Interviewer: The target is an RNA-binding S4 domain protein from Actinomycetaceae: MIEEFDVRLPIQLGQFVKLAGLTETGGQAREVIQEGWVRVNNEINTHRSAKLADGDVVDVRYPNGPRLMARVCEA

The starting antibody Fv, with heavy and light chains each numbered sequentially, is: VH: QVQLVQSGAEVKKPGASVKVSCKASGYTFTFGLMHWVRQAPGQRLEWMGWINLDIGKPRYSQKFQDRVTITRDTSTTTAYMELSSLRSEDTAVYYCALLRPSDGGTVLNIWGQGTMVTVSS VL: DIVMTQSPDSLAVSLGERATINCKSSQSYEGQKILGKLVAWYQQKPGQPPNLLIYWLSTRASGVPDRFSGSGSGTDFTLTISSLQAEDVAVYYCHQVGPGSATFGGGTKVEIK

Designer: All structures and binding effects here are computed predictions, not experimental findings.

Interviewer: Does light Gly31Lys with light Leu38Arg bind more tightly or more loosely than the start?

Designer: Far more loosely, by prediction, so the start remains the parent. In CDR-L1, Gly31 grazes target Glu24 and Leu38 rests against target Tyr62. The variant has no reliable pose, so I can only infer that a long, charged side chain fits poorly at one or both sites.

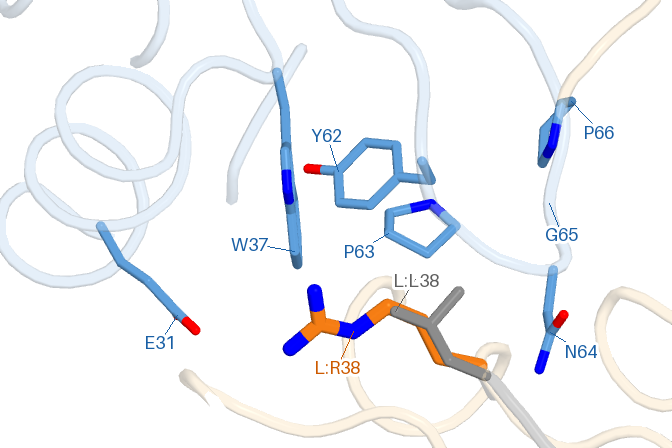
Light Leu38Arg near target Trp37, Tyr62 and Pro63, with the old side chain gray, the new orange and the target blue. Throughout, dashed lines are the polar contacts of just the one model drawn; the discussion ignores those that don't recur across predictions.

Interviewer: True or false: with light Tyr55Phe and Gly100Leu, it binds less well than the parent.

Designer: False; predicted binding is similar, and the parent stays. Light framework position 55 meets target Asn64 with or without its hydroxyl. Light Leu100 and heavy Lys57 gain contacts with target Glu35, without evident benefit.

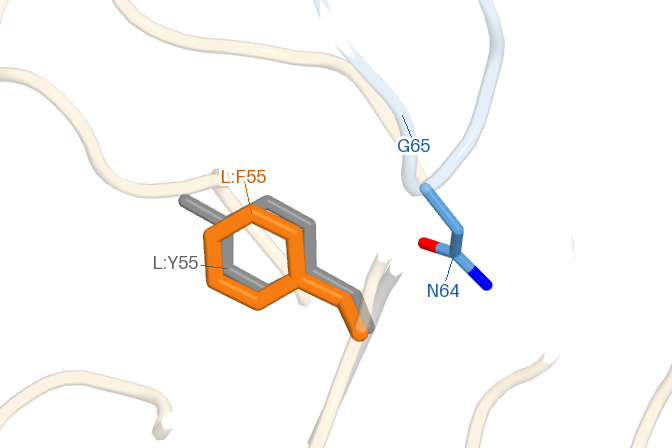
Light Tyr55Phe beside target Asn64 and Gly65.

Interviewer: Could heavy Phe31Tyr with light Gln32Gly weaken the interaction?

Designer: Unlikely; it is predicted to strengthen it greatly, and both carry forward. The CDR-H1 ring shifts from target Arg39 to Arg61. Light position 32 keeps its backbone hydrogen bond to target Glu24, which needs no side chain, and light Ile34 gains target Thr23. Glycine may help CDR-L1 settle, but either substitution could be responsible.

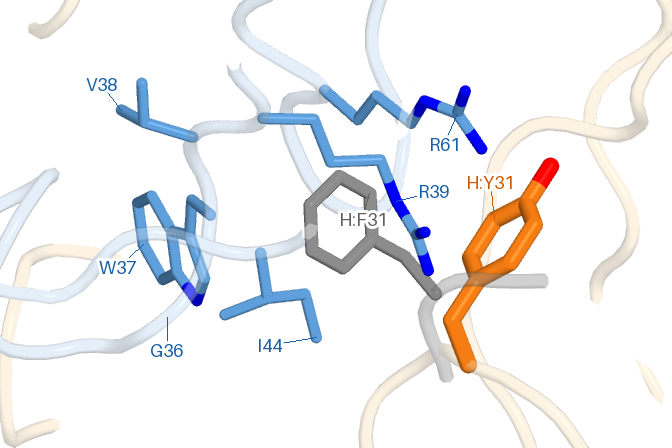
Heavy Phe31Tyr near target Arg39 and Arg61.

Interviewer: Does heavy Asp54Tyr with light His95Thr retain less affinity than this new parent?

Designer: Yes, far less in the model, so both are dropped. Heavy position 54 keeps target Ile44 but loses its salt bridge to target Arg39, while light position 95 only skims target Asn64 either way. Light Tyr42 also loses its hydrogen bond to that asparagine. Tyrosine's bulk or a disturbance around target Asn64 may be the cost.

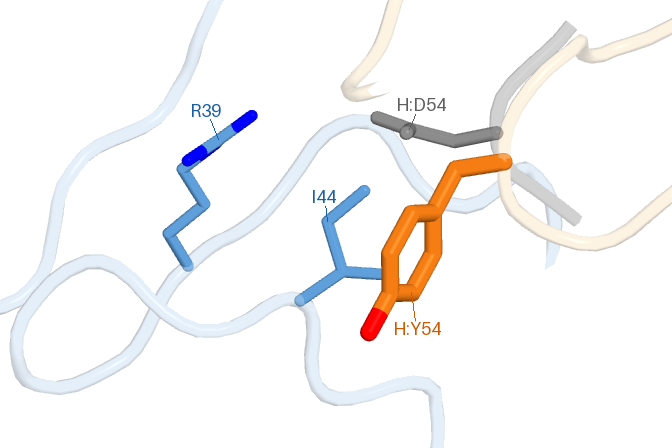
Heavy Asp54Tyr beside target Arg39 and Ile44.

Interviewer: How does heavy Leu33Val with heavy Leu99Thr compare with the parent?

Designer: Its predicted affinity falls short. Heavy Val33 keeps target Pro63 but no longer reaches target Trp37, while heavy Thr99 still meets target Asn64. The shorter side chains may fill this region less well, and both leucines stay.

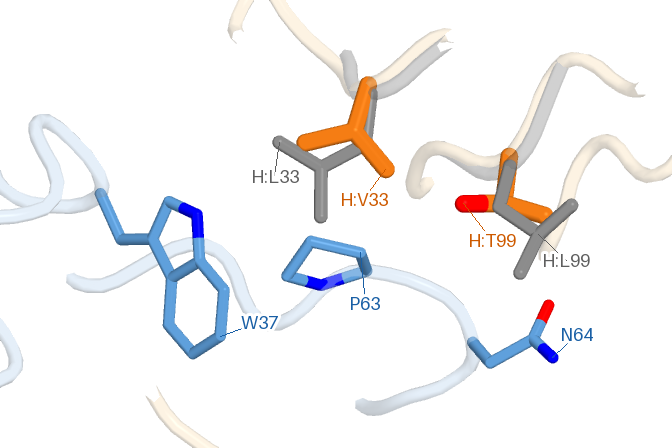
Heavy Leu33Val and Leu99Thr with target Trp37, Pro63 and Asn64.

Interviewer: Does light Ser101Thr bind more tightly or more loosely?

Designer: More tightly, by prediction, and it joins the parent. Neither residue at this CDR-L3 position touches the target consistently, so contacts don't explain the gain.

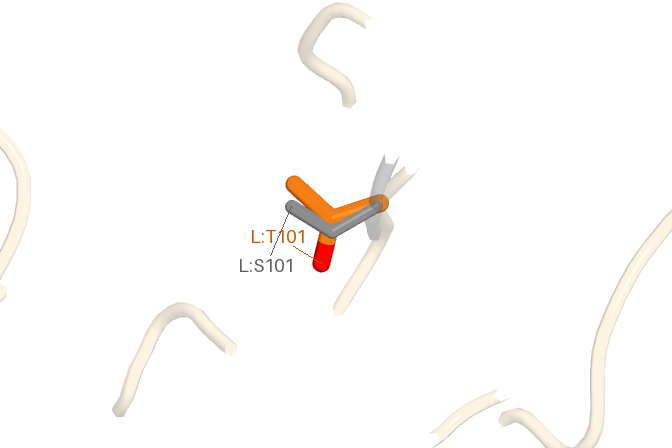
Light Ser101Thr, with no target residue close enough to show.

Interviewer: True or false: with heavy Asp54Val, it no longer binds as well.

Designer: False; it is expected to bind about as well, though the parent keeps aspartate. Valine holds on to target Ile44 and gives up the salt bridge to target Arg39. That bridge looks dispensable, so its loss alone probably doesn't explain the tyrosine variant.

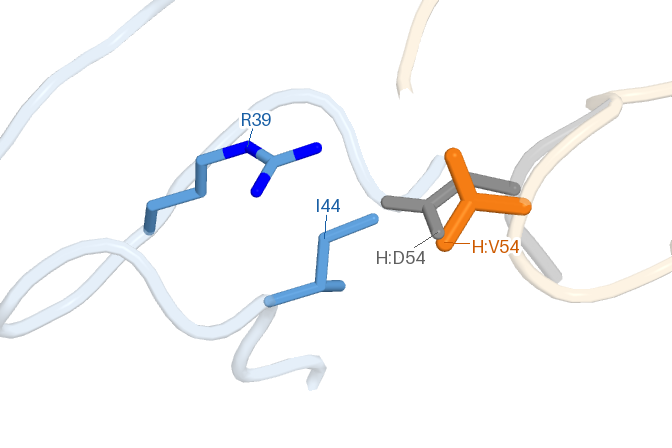
Heavy Asp54Val beside target Arg39 and Ile44.

Interviewer: Could heavy Leu99Ile with light Leu38Ile weaken the interaction?

Designer: Yes, weakening is predicted, so neither is kept. Both isoleucines pick up target Pro63, but light position 38 loses target Trp37, and heavy Ser102 loses its backbone hydrogen bond with target Gly65. Branching nearer the backbone may displace the loops.

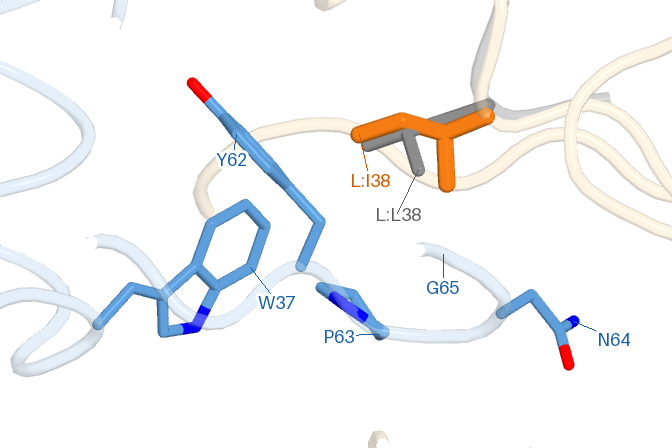
Light Leu38Ile near target Trp37, Tyr62 and Pro63.

Interviewer: Does heavy Asp103Gly retain less affinity?

Designer: Yes, computed affinity drops, and aspartate stays. Its salt bridge from CDR-H3 to target Arg67 gives way to a glancing contact, and the bond between heavy Ser102 and target Gly65 goes again. The missing side chain or glycine's flexibility could be responsible.

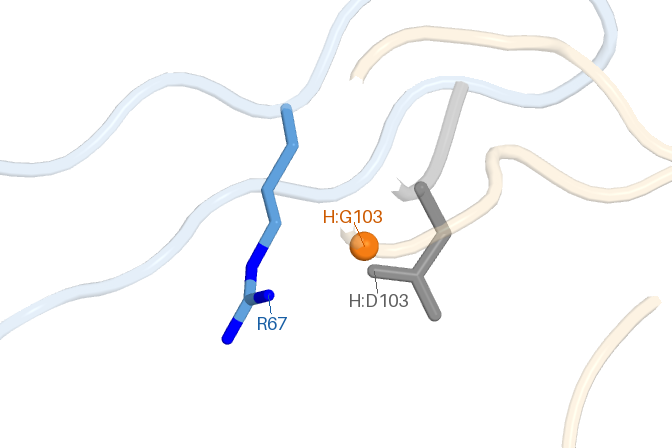
Heavy Asp103Gly beside target Arg67.

Interviewer: How does light Glu30Leu with light Ile34Phe compare?

Designer: It falls short of the parent in predicted affinity and is set aside. Light Phe34 adds target Gly21 and Leu68 to its neighbours but loses the backbone hydrogen bond to target Glu24. Light Leu30 gives up contact with target Thr25 and a backbone hydrogen bond to target Gln28. Broader hydrophobic contact apparently doesn't repay those losses.

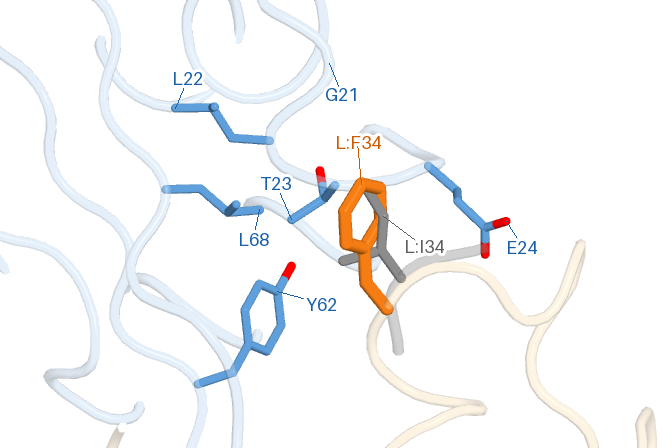
Light Ile34Phe among target Gly21, Glu24, Tyr62 and Leu68.

Interviewer: Is binding tighter or looser with heavy Tyr31Phe and Asp54Ser?

Designer: Neither; modelled binding is similar, and the parent stands. Heavy Phe31 only brushes target Arg39 and Arg61, while heavy Ser54 lacks the salt bridge and scarcely reaches target Ile44. Tolerating this reversal hints that light Gln32Gly mattered more in the earlier gain, though no variant isolates it.

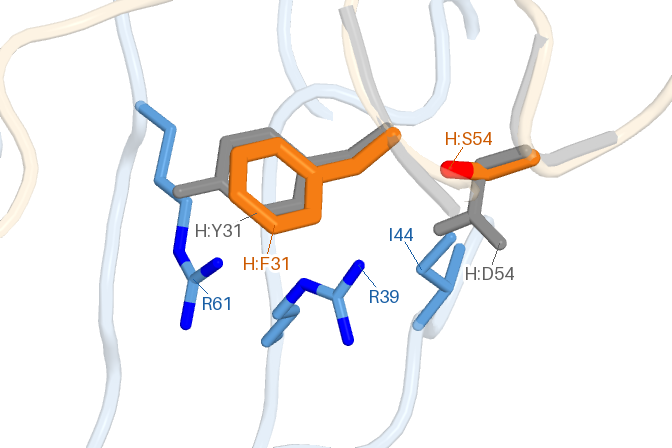
Heavy Tyr31Phe and Asp54Ser with target Arg39, Ile44 and Arg61.

Interviewer: True or false: with heavy Leu33Asp and Gly105Asn, it binds less well.

Designer: False; it is predicted to bind better and becomes the parent. Heavy position 33 trades nonpolar contact with target Trp37 and Pro63 for a hydrogen bond to that tryptophan, whose ring NH can donate to a carboxylate. Heavy Trp50 and Arg59 gain packing against target Glu35, and heavy Asn52 bonds to the backbone of target Gly36. Heavy position 105 makes no lasting contact either way, but could contribute indirectly.

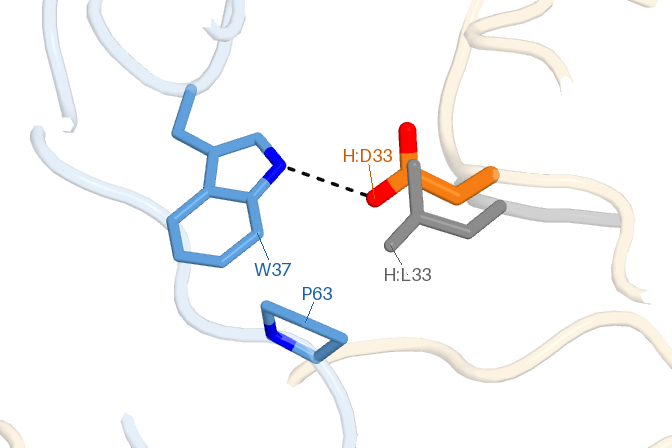
Heavy Leu33Asp beside target Trp37 and Pro63.

Interviewer: Could light Leu35Trp weaken the interaction?

Designer: Yes, that is the prediction, so leucine stays. Tryptophan keeps target Gln28 and Tyr62 and adds target Val32 and Trp37, but contacts elsewhere with target Thr25, Glu35 and Ile44 are lost. The larger ring may nudge the whole binder out of position.

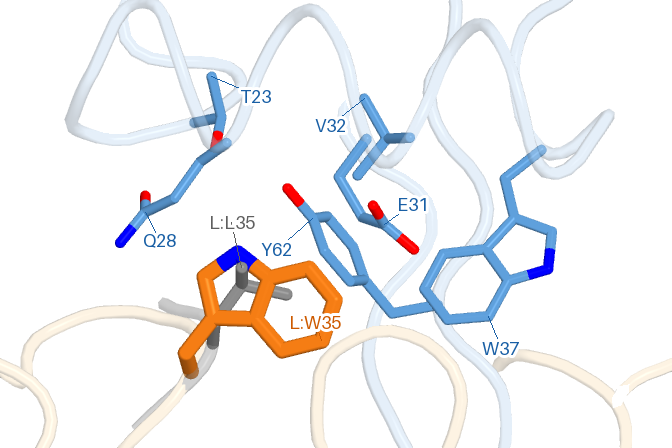
Light Leu35Trp among target Gln28, Val32, Trp37 and Tyr62.

Interviewer: Does heavy Asn52His with light Trp56Phe retain less affinity?

Designer: No, about the same by prediction, and the parent is unchanged. Heavy His52 keeps the bond to target Gly36, loses the one to target Glu35, and leans on target Gly36 and Ile44. In CDR-L2, phenylalanine preserves the backbone bond with target Asn64 and covers target Gly65 and Pro66, so a smaller ring seems sufficient.

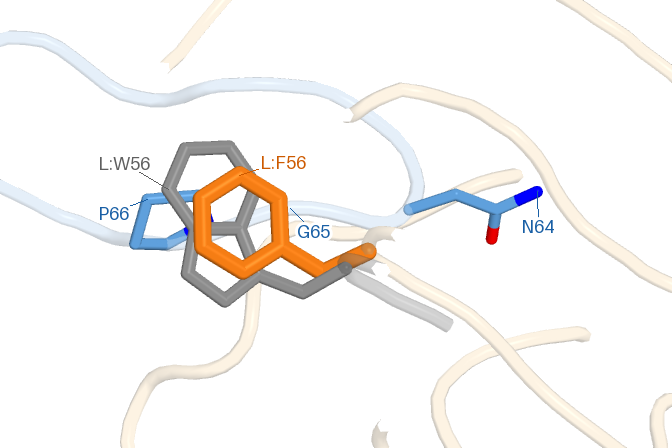
Light Trp56Phe beside target Asn64, Gly65 and Pro66.

Interviewer: How does heavy Asp103Thr compare?

Designer: It closely matches the parent in computed affinity and isn't adopted. In this parent, aspartate simply lies against target Arg67, as does threonine. Given the glycine result, having a side chain here seems to matter more than its charge.

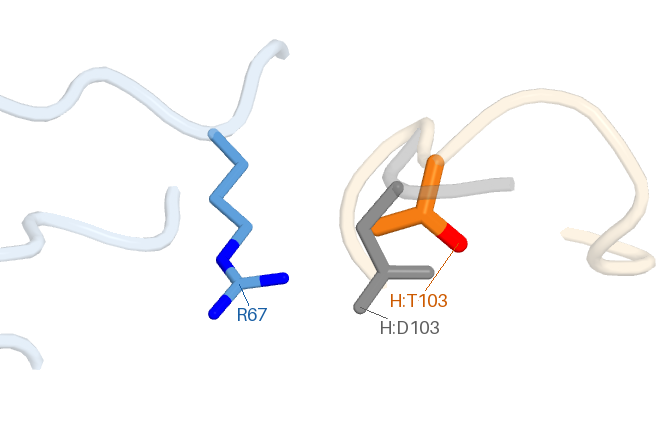
Heavy Asp103Thr beside target Arg67.

Interviewer: Does heavy Asp33Ala with heavy Ile55Leu bind more tightly or more loosely?

Designer: Far more loosely in the model, so neither is kept. Alanine loses the hydrogen bond to target Trp37, while heavy Leu55 retains target Ile44 and Thr46. Backbone bonds from heavy Arg100 and Ser102 to target Asn64 and Gly65 also disappear. I suspect the alanine, but the two effects aren't separated.

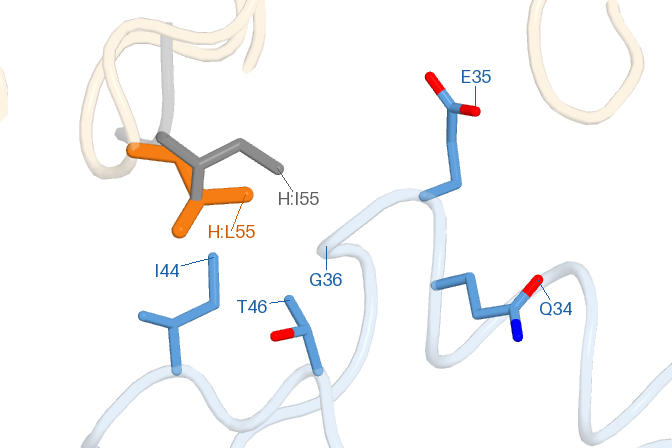
Heavy Ile55Leu near target Ile44 and Thr46.

Interviewer: Which design is best overall?

Designer: The one carrying heavy Phe31Tyr, Leu33Asp and Gly105Asn with light Gln32Gly and Ser101Thr. It has a confidently modelled interface and is predicted to bind far better than the start: VH: QVQLVQSGAEVKKPGASVKVSCKASGYTFTYGDMHWVRQAPGQRLEWMGWINLDIGKPRYSQKFQDRVTITRDTSTTTAYMELSSLRSEDTAVYYCALLRPSDGNTVLNIWGQGTMVTVSS VL: DIVMTQSPDSLAVSLGERATINCKSSQSYEGGKILGKLVAWYQQKPGQPPNLLIYWLSTRASGVPDRFSGSGSGTDFTLTISSLQAEDVAVYYCHQVGPGTATFGGGTKVEIK

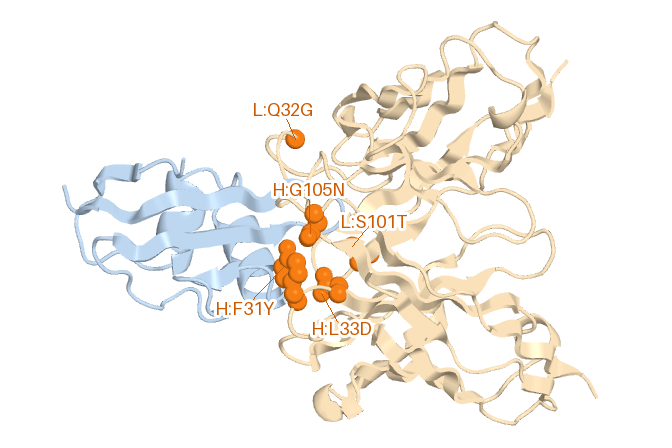
The final complex, with the target pale blue, the binder pale orange and side chains that differ from the start as orange spheres.

Interviewer: What does this target want from a binder?

Designer: The predictions favor a hydrogen-bond acceptor at heavy 33 facing target Trp37, with heavy Trp50 and Arg59 holding target Glu35. They favor a CDR-L1 whose backbone bonds to target Glu24 and Gln28, with Glu30, Gly32 and the moderately sized hydrophobic Ile34, Leu35 and Leu38, the latter three around target Tyr62. At target Asn64 and Gly65, they favor heavy Leu99, intact CDR-H3 backbone bonds and the aromatic contacts of light 55 and 56. Light Thr101 helps for unexplained reasons.

Negative charge looks optional at heavy 54 and 103. The predictions disfavor glycine at heavy 103 and tryptophan at light 35. Less certainly, because the substitutions come in pairs, they disfavor small nonpolar residues at heavy 33, beta-branching at heavy 99, a bulky ring at heavy 54 or light 34, and added positive charge in CDR-L1.